Q: What surface does this antibody Fv cover on the phage gp6-like head-tail connector protein from Ruminococcus?
Target: MLESLKNSLRISHNKLDSDIMSNVDACMEDLKRVGVFVPFDADDCSAILKKAIENYVKWQYDFNGKGEDFRKNYERLRDALSLNEDYTEGI
Starting design: VH: DVQLQQSGAELVRPGASVKLSCKASGYTFTKAYMHWVKQTPVHGLEWIGAIDPRNGGTAYSQKFKGKATKTADKSSSTAYMELRSLTSEDSAVYYCTIESLRYFALAYWGQGTLVTVSS VL: DIVMTQSPKSMSMSVGERVTLSCKASENFSKYLSWYQQKPEQSPKLLIYGASNRATGVPDRFTGSGSATDFTLTLSSVQAEDLADYYCGQAGKTPGTFGAGTKLELK

This is the structural model for those sequences.
Amino acid sequence: MLESLKNSLRISHNKLDSDIMSNVDACMEDLKRVGVFVPFDADDCSAILKKAIENYVKWQYDFNGKGEDFRKNYERLRDALSLNEDYTEGI
Amino acid sequence: DVQLQQSGAELVRPGASVKLSCKASGYTFTKAYMHWVKQTPVHGLEWIGAIDPRNGGTAYSQKFKGKATKTADKSSSTAYMELRSLTSEDSAVYYCTIESLRYFALAYWGQGTLVTVSS
Amino acid sequence: DIVMTQSPKSMSMSVGERVTLSCKASENFSKYLSWYQQKPEQSPKLLIYGASNRATGVPDRFTGSGSATDFTLTLSSVQAEDLADYYCGQAGKTPGTFGAGTKLELK
Repeated sequence: MLESLKNSLRISHNKLDSDIMSNVDACMEDLKRVGVFVPFDADDCSAILKKAIENYVKWQYDFNGKGEDFRKNYERLRDALSLNEDYTEGI
Repeated sequence: DVQLQQSGAELVRPGASVKLSCKASGYTFTKAYMHWVKQTPVHGLEWIGAIDPRNGGTAYSQKFKGKATKTADKSSSTAYMELRSLTSEDSAVYYCTIESLRYFALAYWGQGTLVTVSS
Repeated sequence: DIVMTQSPKSMSMSVGERVTLSCKASENFSKYLSWYQQKPEQSPKLLIYGASNRATGVPDRFTGSGSATDFTLTLSSVQAEDLADYYCGQAGKTPGTFGAGTKLELK
């Protein structure tokens, strides 16, 4: 997870590692908030959950000045997942 | 109705291992985290760990790493916890319990399994 | 780890009295605080989630309140059936943690 996010953000150093993972954790909490059933470890996420996390993190960093586009993409993915029985809590 | 039926009481010798079970019903087993909690008079409620039944991913309290191993069987909707190298400190009541993300809380509890480690 | 400190360790009350139990967390988290009731020889039962929301079937004499690090459970009028141990806890952040409990006894 961390290394693929760093590659996607075009970051080659380690100075932001803890901040990136803090934003991953925040995304996981926001997904839980809307009833999306996520694994304990972000590395165990399915591809679509990893894509949601990527958009969330790029939003936080305003990647290429396109933060608003990443926010809209994240929110669309999150809301679609919350309505999909395959990705929601059953309790 | 959500129900967690735990295996019966265990009387075991020091150094042995025991495998506790928790059979779930009334919900889709793969759509909630299963947690385990230890209770003693001295320490009260102690969180042991949790399992994601979809992929078998686990989280453990540092205190219980190496002591407890959790597994889940999707086909029988049953979670298991094995306790190894038992000592008198492992004598306790052990609960399985389900986390609900709507509550961010342990919403449903099994009846508990008493484990007694006799010297 | 989020350390939960409960007070008092025990208290003795008469039926009809107002009771306030305290739970203090070692760091700010308001969203994940839960209260559990455990009657003698029974499993814990969820009373309050999200610091202030009553679980299904919990009488309205139970009120959770607080934020950040300071939380309370209030019984507006203690009943005989409220004899129990009360625990605060959280399981939303790994590792899950509980307070040591407060024992409520009736005089």

A: It covers a helix end around Glu29 and Lys32, the loop from Gly35 to Phe40, and the tail from Glu85 to Ile91. Antibody residues are marked VH or VL, numbered sequentially along each chain; unmarked residues are the target's. All structures and binding effects here come from computation, not experiment.

Q: What does VH N55F/F104Y do?

A: It ranks higher and becomes the baseline. VH Asn55 only grazes Pro39 and Asp44, whereas phenylalanine packs against both. VH Tyr104 trades packing on Lys32 for a hydrogen bond to the Glu29 backbone. Either replacement could be responsible.

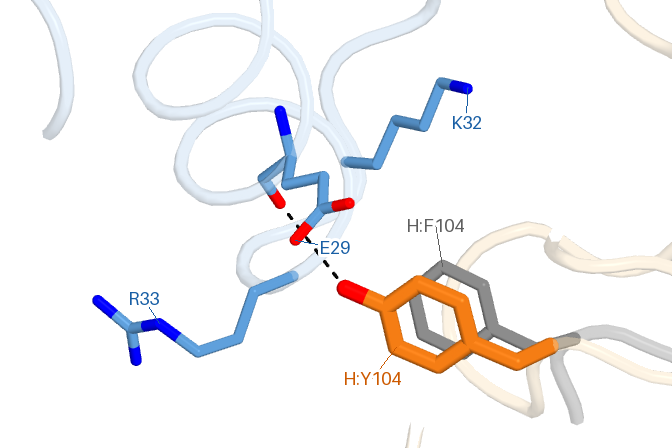
VH F104Y beside Glu29, Lys32 and Arg33, with the old side chain gray, the new orange and target residues blue. Throughout, dashed lines are the polar contacts of just the one model drawn; the text follows the consensus of the predictions, so the two can differ.

Q: And VH K31R/L101W?

A: Computed binding drops sharply, and no reliable pose emerges. In the baseline, VH Lys31 hydrogen-bonds to the tail's backbone, while VH Leu101 lies against Lys32, Phe37 and Glu89. Enlarging both may crowd the interface.

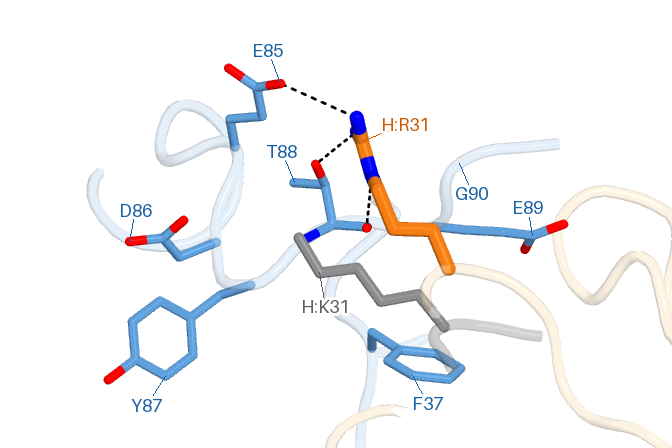
VH K31R with Phe37 and the Glu85–Gly90 stretch.

Q: How does VH Y33W/Y108V fare?

A: It ranks far lower, with an uncertain pose. VH Tyr33 packs on Phe37 and Phe40 and bonds to the Val38 backbone, which tryptophan, bulkier and without a hydroxyl, may not reproduce. VH Tyr108 has only marginal contact with Ile91 to lose.

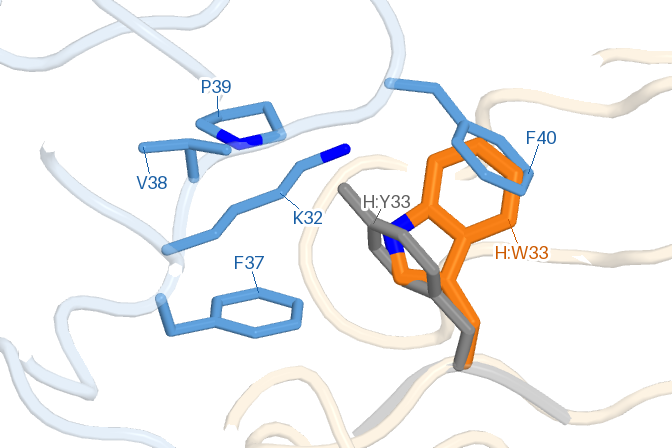
VH Y33W laid onto the baseline pose, near Phe37, Val38 and Phe40.

Q: What about VH D52W/L101R?

A: Predicted binding falls steeply, leaving no trustworthy pose. Small VH Asp52 fits against Phe40 and bonds to its backbone, so tryptophan may be too large. Arginine at VH 101 would also put positive charge near Lys32.

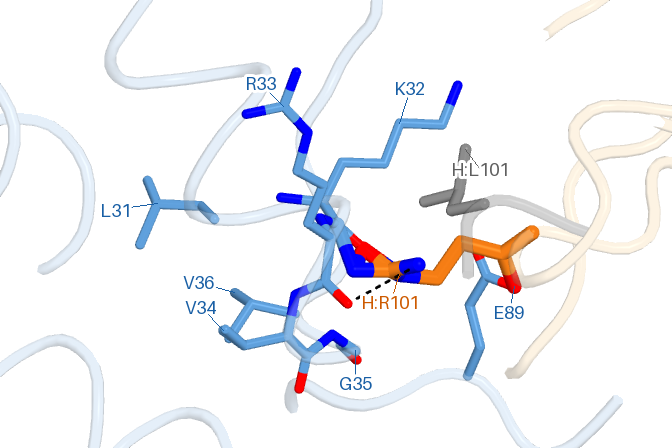
VH L101R near Lys32, Val36 and Glu89.

Q: What happens with VH T28H/K31R/Y104T?

A: Computed binding goes up, making this the baseline. VH His28 keeps the backbone bond to Gly90 and adds packing there. VH Arg31 reaches Phe37 and the Thr88 backbone while keeping its bond to Glu85. VH Thr104 gives up the Glu29 bond, which therefore looks dispensable.

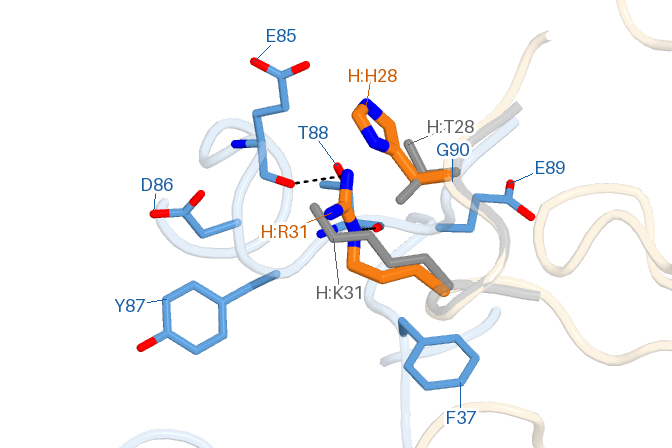
VH T28H/K31R with Phe37, Glu85, Thr88 and Gly90.

Q: And VH Y27F/R31Y/D52N/G57T?

A: This candidate ranks much lower and cannot be placed reliably. It removes VH Arg31's side-chain bonding to the tail and alters VH Asp52 beside Phe40. VH Tyr27, on Gly90 and Ile91, and VH Gly57, near Phe40, change too, so the cause is unclear.

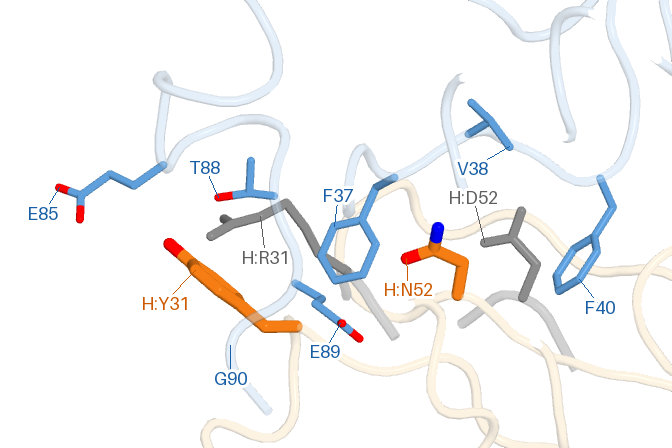
VH R31Y/D52N near Phe37, Phe40 and Glu85.

Q: How about VH I51P/Y108F?

A: It ranks lower. VH Pro51 packs closer on Phe40, and VH Phe108 keeps the Ile91 contact, but VH Arg31 loses its packing on Glu89 and VH Tyr27 on Gly90. Proline may distort its loop, though the contacts leave that unsettled.

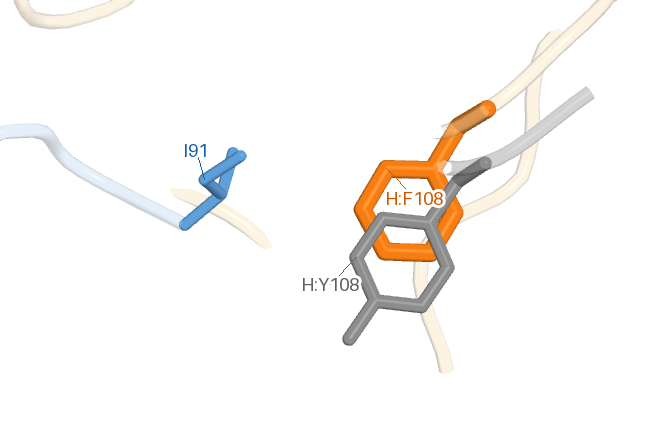
VH Y108F beside Ile91.

Q: What does VH T30A/R31D bring?

A: A large fall in computed binding. VH 30 only brushes Phe37 either way, but VH Asp31 loses the bonds to the Glu85 and Thr88 backbones, and VH His28 loses hold of Gly90. A short, negative side chain probably suits this acidic tail poorly.

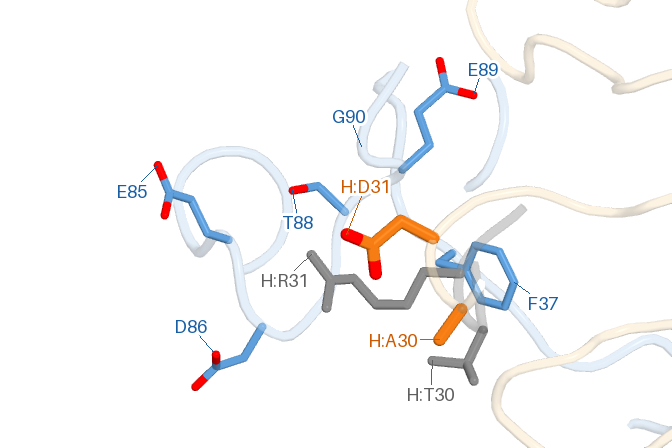
VH T30A/R31D with Phe37, Glu85, Thr88 and Glu89.

Q: And VH H28T/L101H?

A: The candidate ranks higher and takes over as baseline. VH Thr28 retains the backbone bond to Gly90. VH His101 still lies against Lys32 and Phe37, with its backbone bonded to Glu89. Both lose some packing, so the contacts do not explain the gain.

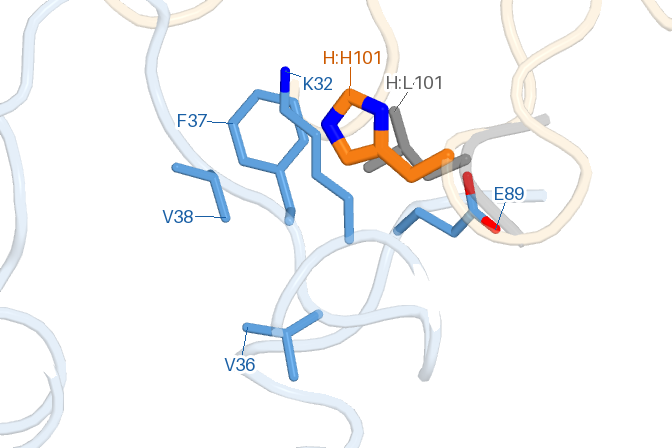
VH L101H among Lys32, Phe37 and Glu89.

Q: What about VH Y27H/D52Y/R102L with VL K93Y?

A: Computed binding goes down heavily, without a dependable pose. The baseline has VH Tyr27 on the tail, VH Asp52 on Phe40, VH Arg102 bonded to the Val34 backbone, and VL Lys93 in a salt bridge with Glu29. Disturbing any of these could matter.

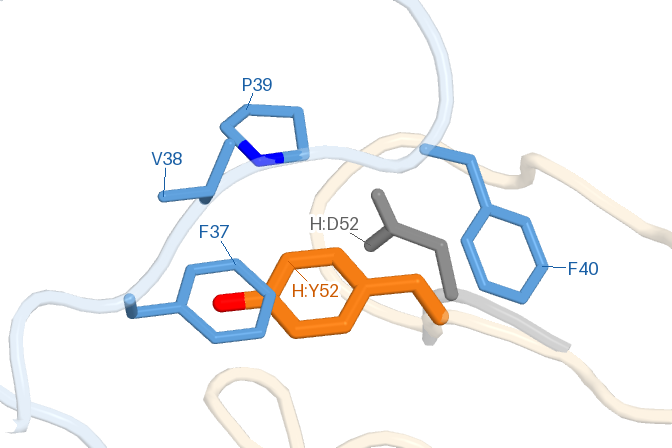
VH D52Y laid onto the baseline pose, near Phe37 to Phe40.

Q: How does VH F55K/E99V/H101I do?

A: It ranks far below the baseline, and its pose is unresolved. It removes the rings lying on Pro39 and Phe37. VH Glu99 has little direct contact, but its charge may help near Lys32.

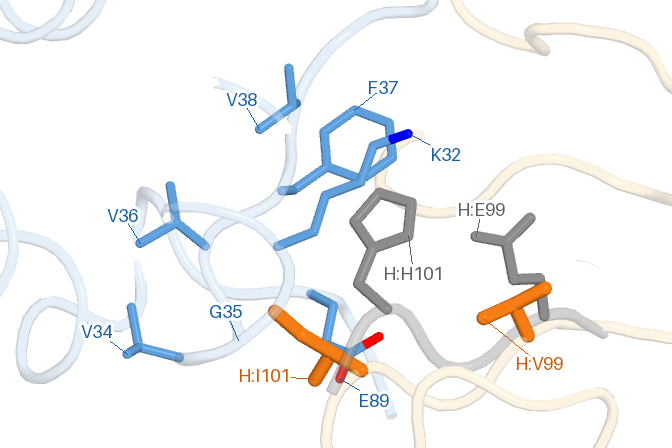
VH E99V/H101I laid onto the baseline pose, near Lys32, Phe37 and Glu89.

Q: And VH R31K/R54M/H101F with VL Y32L?

A: Predicted binding rises, and this becomes the baseline. VH Phe101 adds packing on Glu89 to that on Lys32 and Phe37, plausibly filling the space better. VH Lys31 bonds to the backbone of Asp86 instead of Thr88. VH 54 makes no lasting contact either way, and VL Leu32 forgoes a bond to Glu29. No single replacement can be credited.

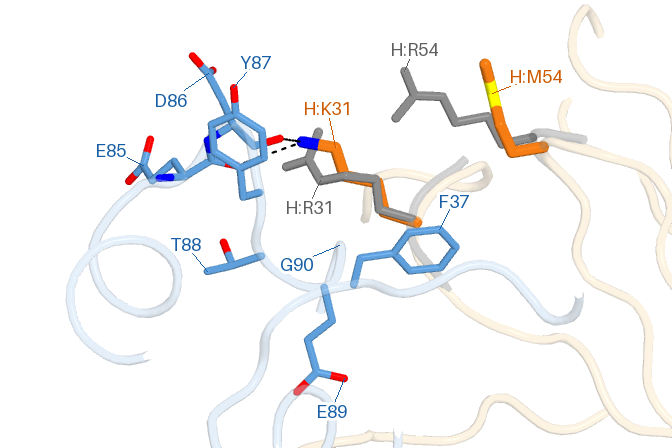
VH R31K/R54M with Phe37, Glu85, Asp86 and Glu89.

Q: What follows from VH F55N/S100N?

A: Computed binding goes down. VH Asn55 hydrogen-bonds to Asp44 but gives up the ring's packing on Pro39 and Asp44, apparently a poor exchange. VH 100 stays at the fringe of Glu89 and Ile91.

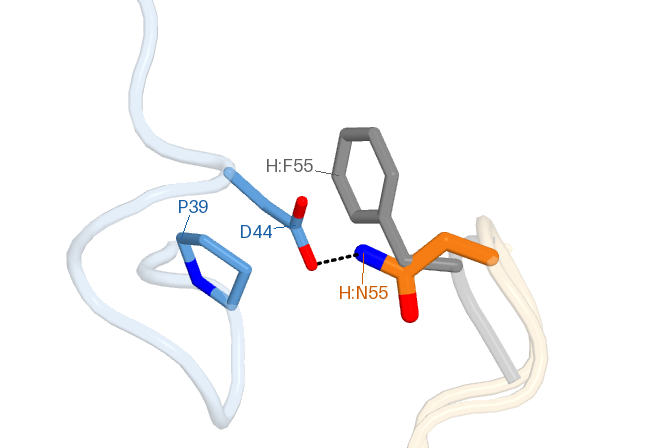
VH F55N beside Pro39 and Asp44.

Q: How about VH K31R/F101W?

A: It ranks lower. VH Trp101 keeps phenylalanine's contacts and adds Val36, but VH Arg102 loses its packing on Gly35, and VH Arg31 loses the Asp86 bond while gaining one to Thr88. Since arginine appears in earlier baselines, tryptophan's bulk is the likelier problem.

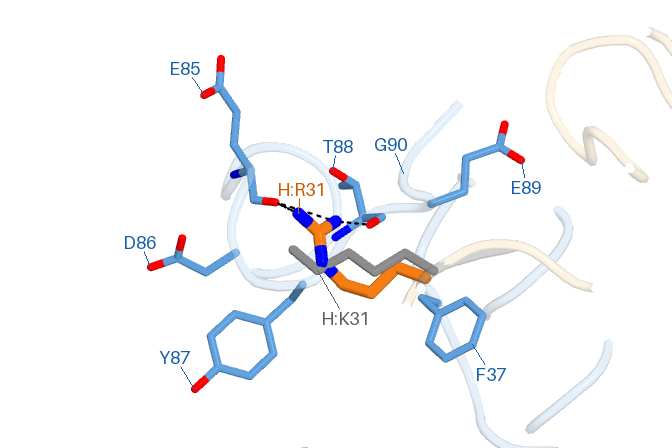
VH K31R with Phe37 and the Glu85–Gly90 stretch.

Q: And VH T58N/S100N?

A: The ranking is essentially unchanged, and the baseline stays. Both positions remain peripheral, VH 58 by Phe40 and VH 100 by Glu89 and Ile91. This suggests that the earlier drop with VH F55N/S100N comes mainly from losing phenylalanine.

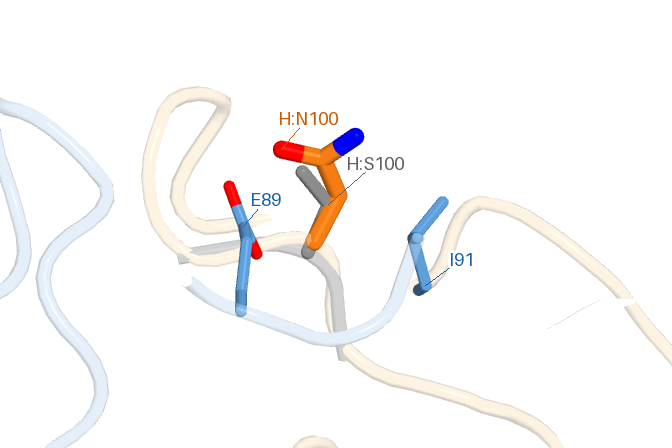
VH S100N near Glu89 and Ile91.

Q: What does VH Y33L/F101I do?

A: Computed binding falls a long way. VH Ile101 keeps the same partners as phenylalanine. VH Leu33 still packs on Phe37 and Phe40 but cannot make tyrosine's hydrogen bonds to the backbone from Val38 to Phe40, the likeliest cause.

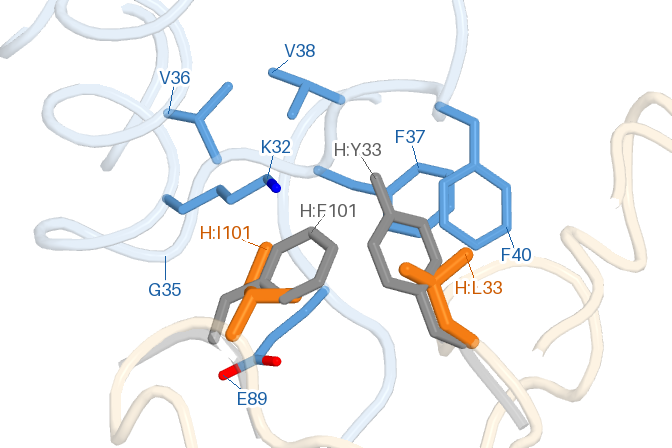
VH Y33L/F101I with Lys32, Phe37, Val38 and Phe40.

Q: And VH Y33L/S100T?

A: It ranks far lower, with no credible pose. VH Ser100 hardly contacts the target and tolerates asparagine, so the loss of VH Tyr33's ring and hydroxyl is again the main suspect.

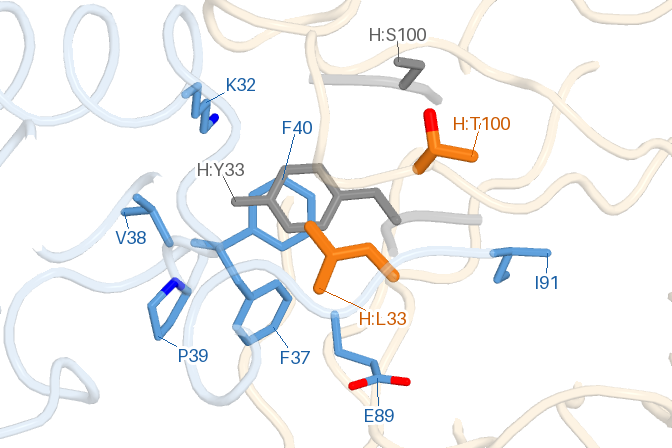
VH Y33L/S100T near Phe37, Phe40, Glu89 and Ile91.

Q: Which design comes out best overall?

A: The baseline carrying VH R54M/N55F/L101F/F104T and VL Y32L relative to the start. It ranks far above the starting design, with a confidently predicted interface.
Final design: VH: DVQLQQSGAELVRPGASVKLSCKASGYTFTKAYMHWVKQTPVHGLEWIGAIDPMFGGTAYSQKFKGKATKTADKSSSTAYMELRSLTSEDSAVYYCTIESFRYTALAYWGQGTLVTVSS VL: DIVMTQSPKSMSMSVGERVTLSCKASENFSKLLSWYQQKPEQSPKLLIYGASNRATGVPDRFTGSGSATDFTLTLSSVQAEDLADYYCGQAGKTPGTFGAGTKLELK

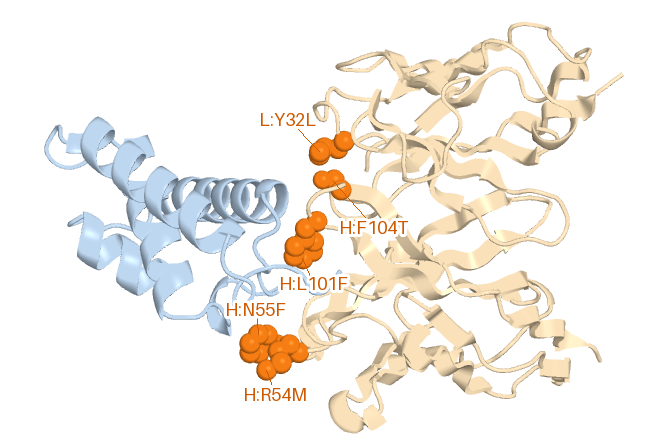
The whole final complex, with the target pale blue, the binder pale orange and side chains that differ from the start as orange spheres.

Q: What does this target want from a binder?

A: The predictions favor packing against the Phe37–Phe40 loop combined with hydrogen bonds to exposed backbone. VH Tyr33 supplies both, supported by small, polar VH Asp52 at Phe40 and aromatic VH Phe55 on Pro39. The acidic tail suits a long, positive lysine or arginine at VH 31, with VH Tyr27, Ile98 and Tyr108 around Ile91. Between loop and tail, VH 101 favors a moderate ring such as phenylalanine, flanked by VH Glu99 in a salt bridge with Lys32 and VH Arg102 on Gly35.

The predictions argue against replacing VH Tyr33 or Asp52, putting an acid at VH 31, or enlarging VH 101 to tryptophan, although each of these changes appears only alongside others.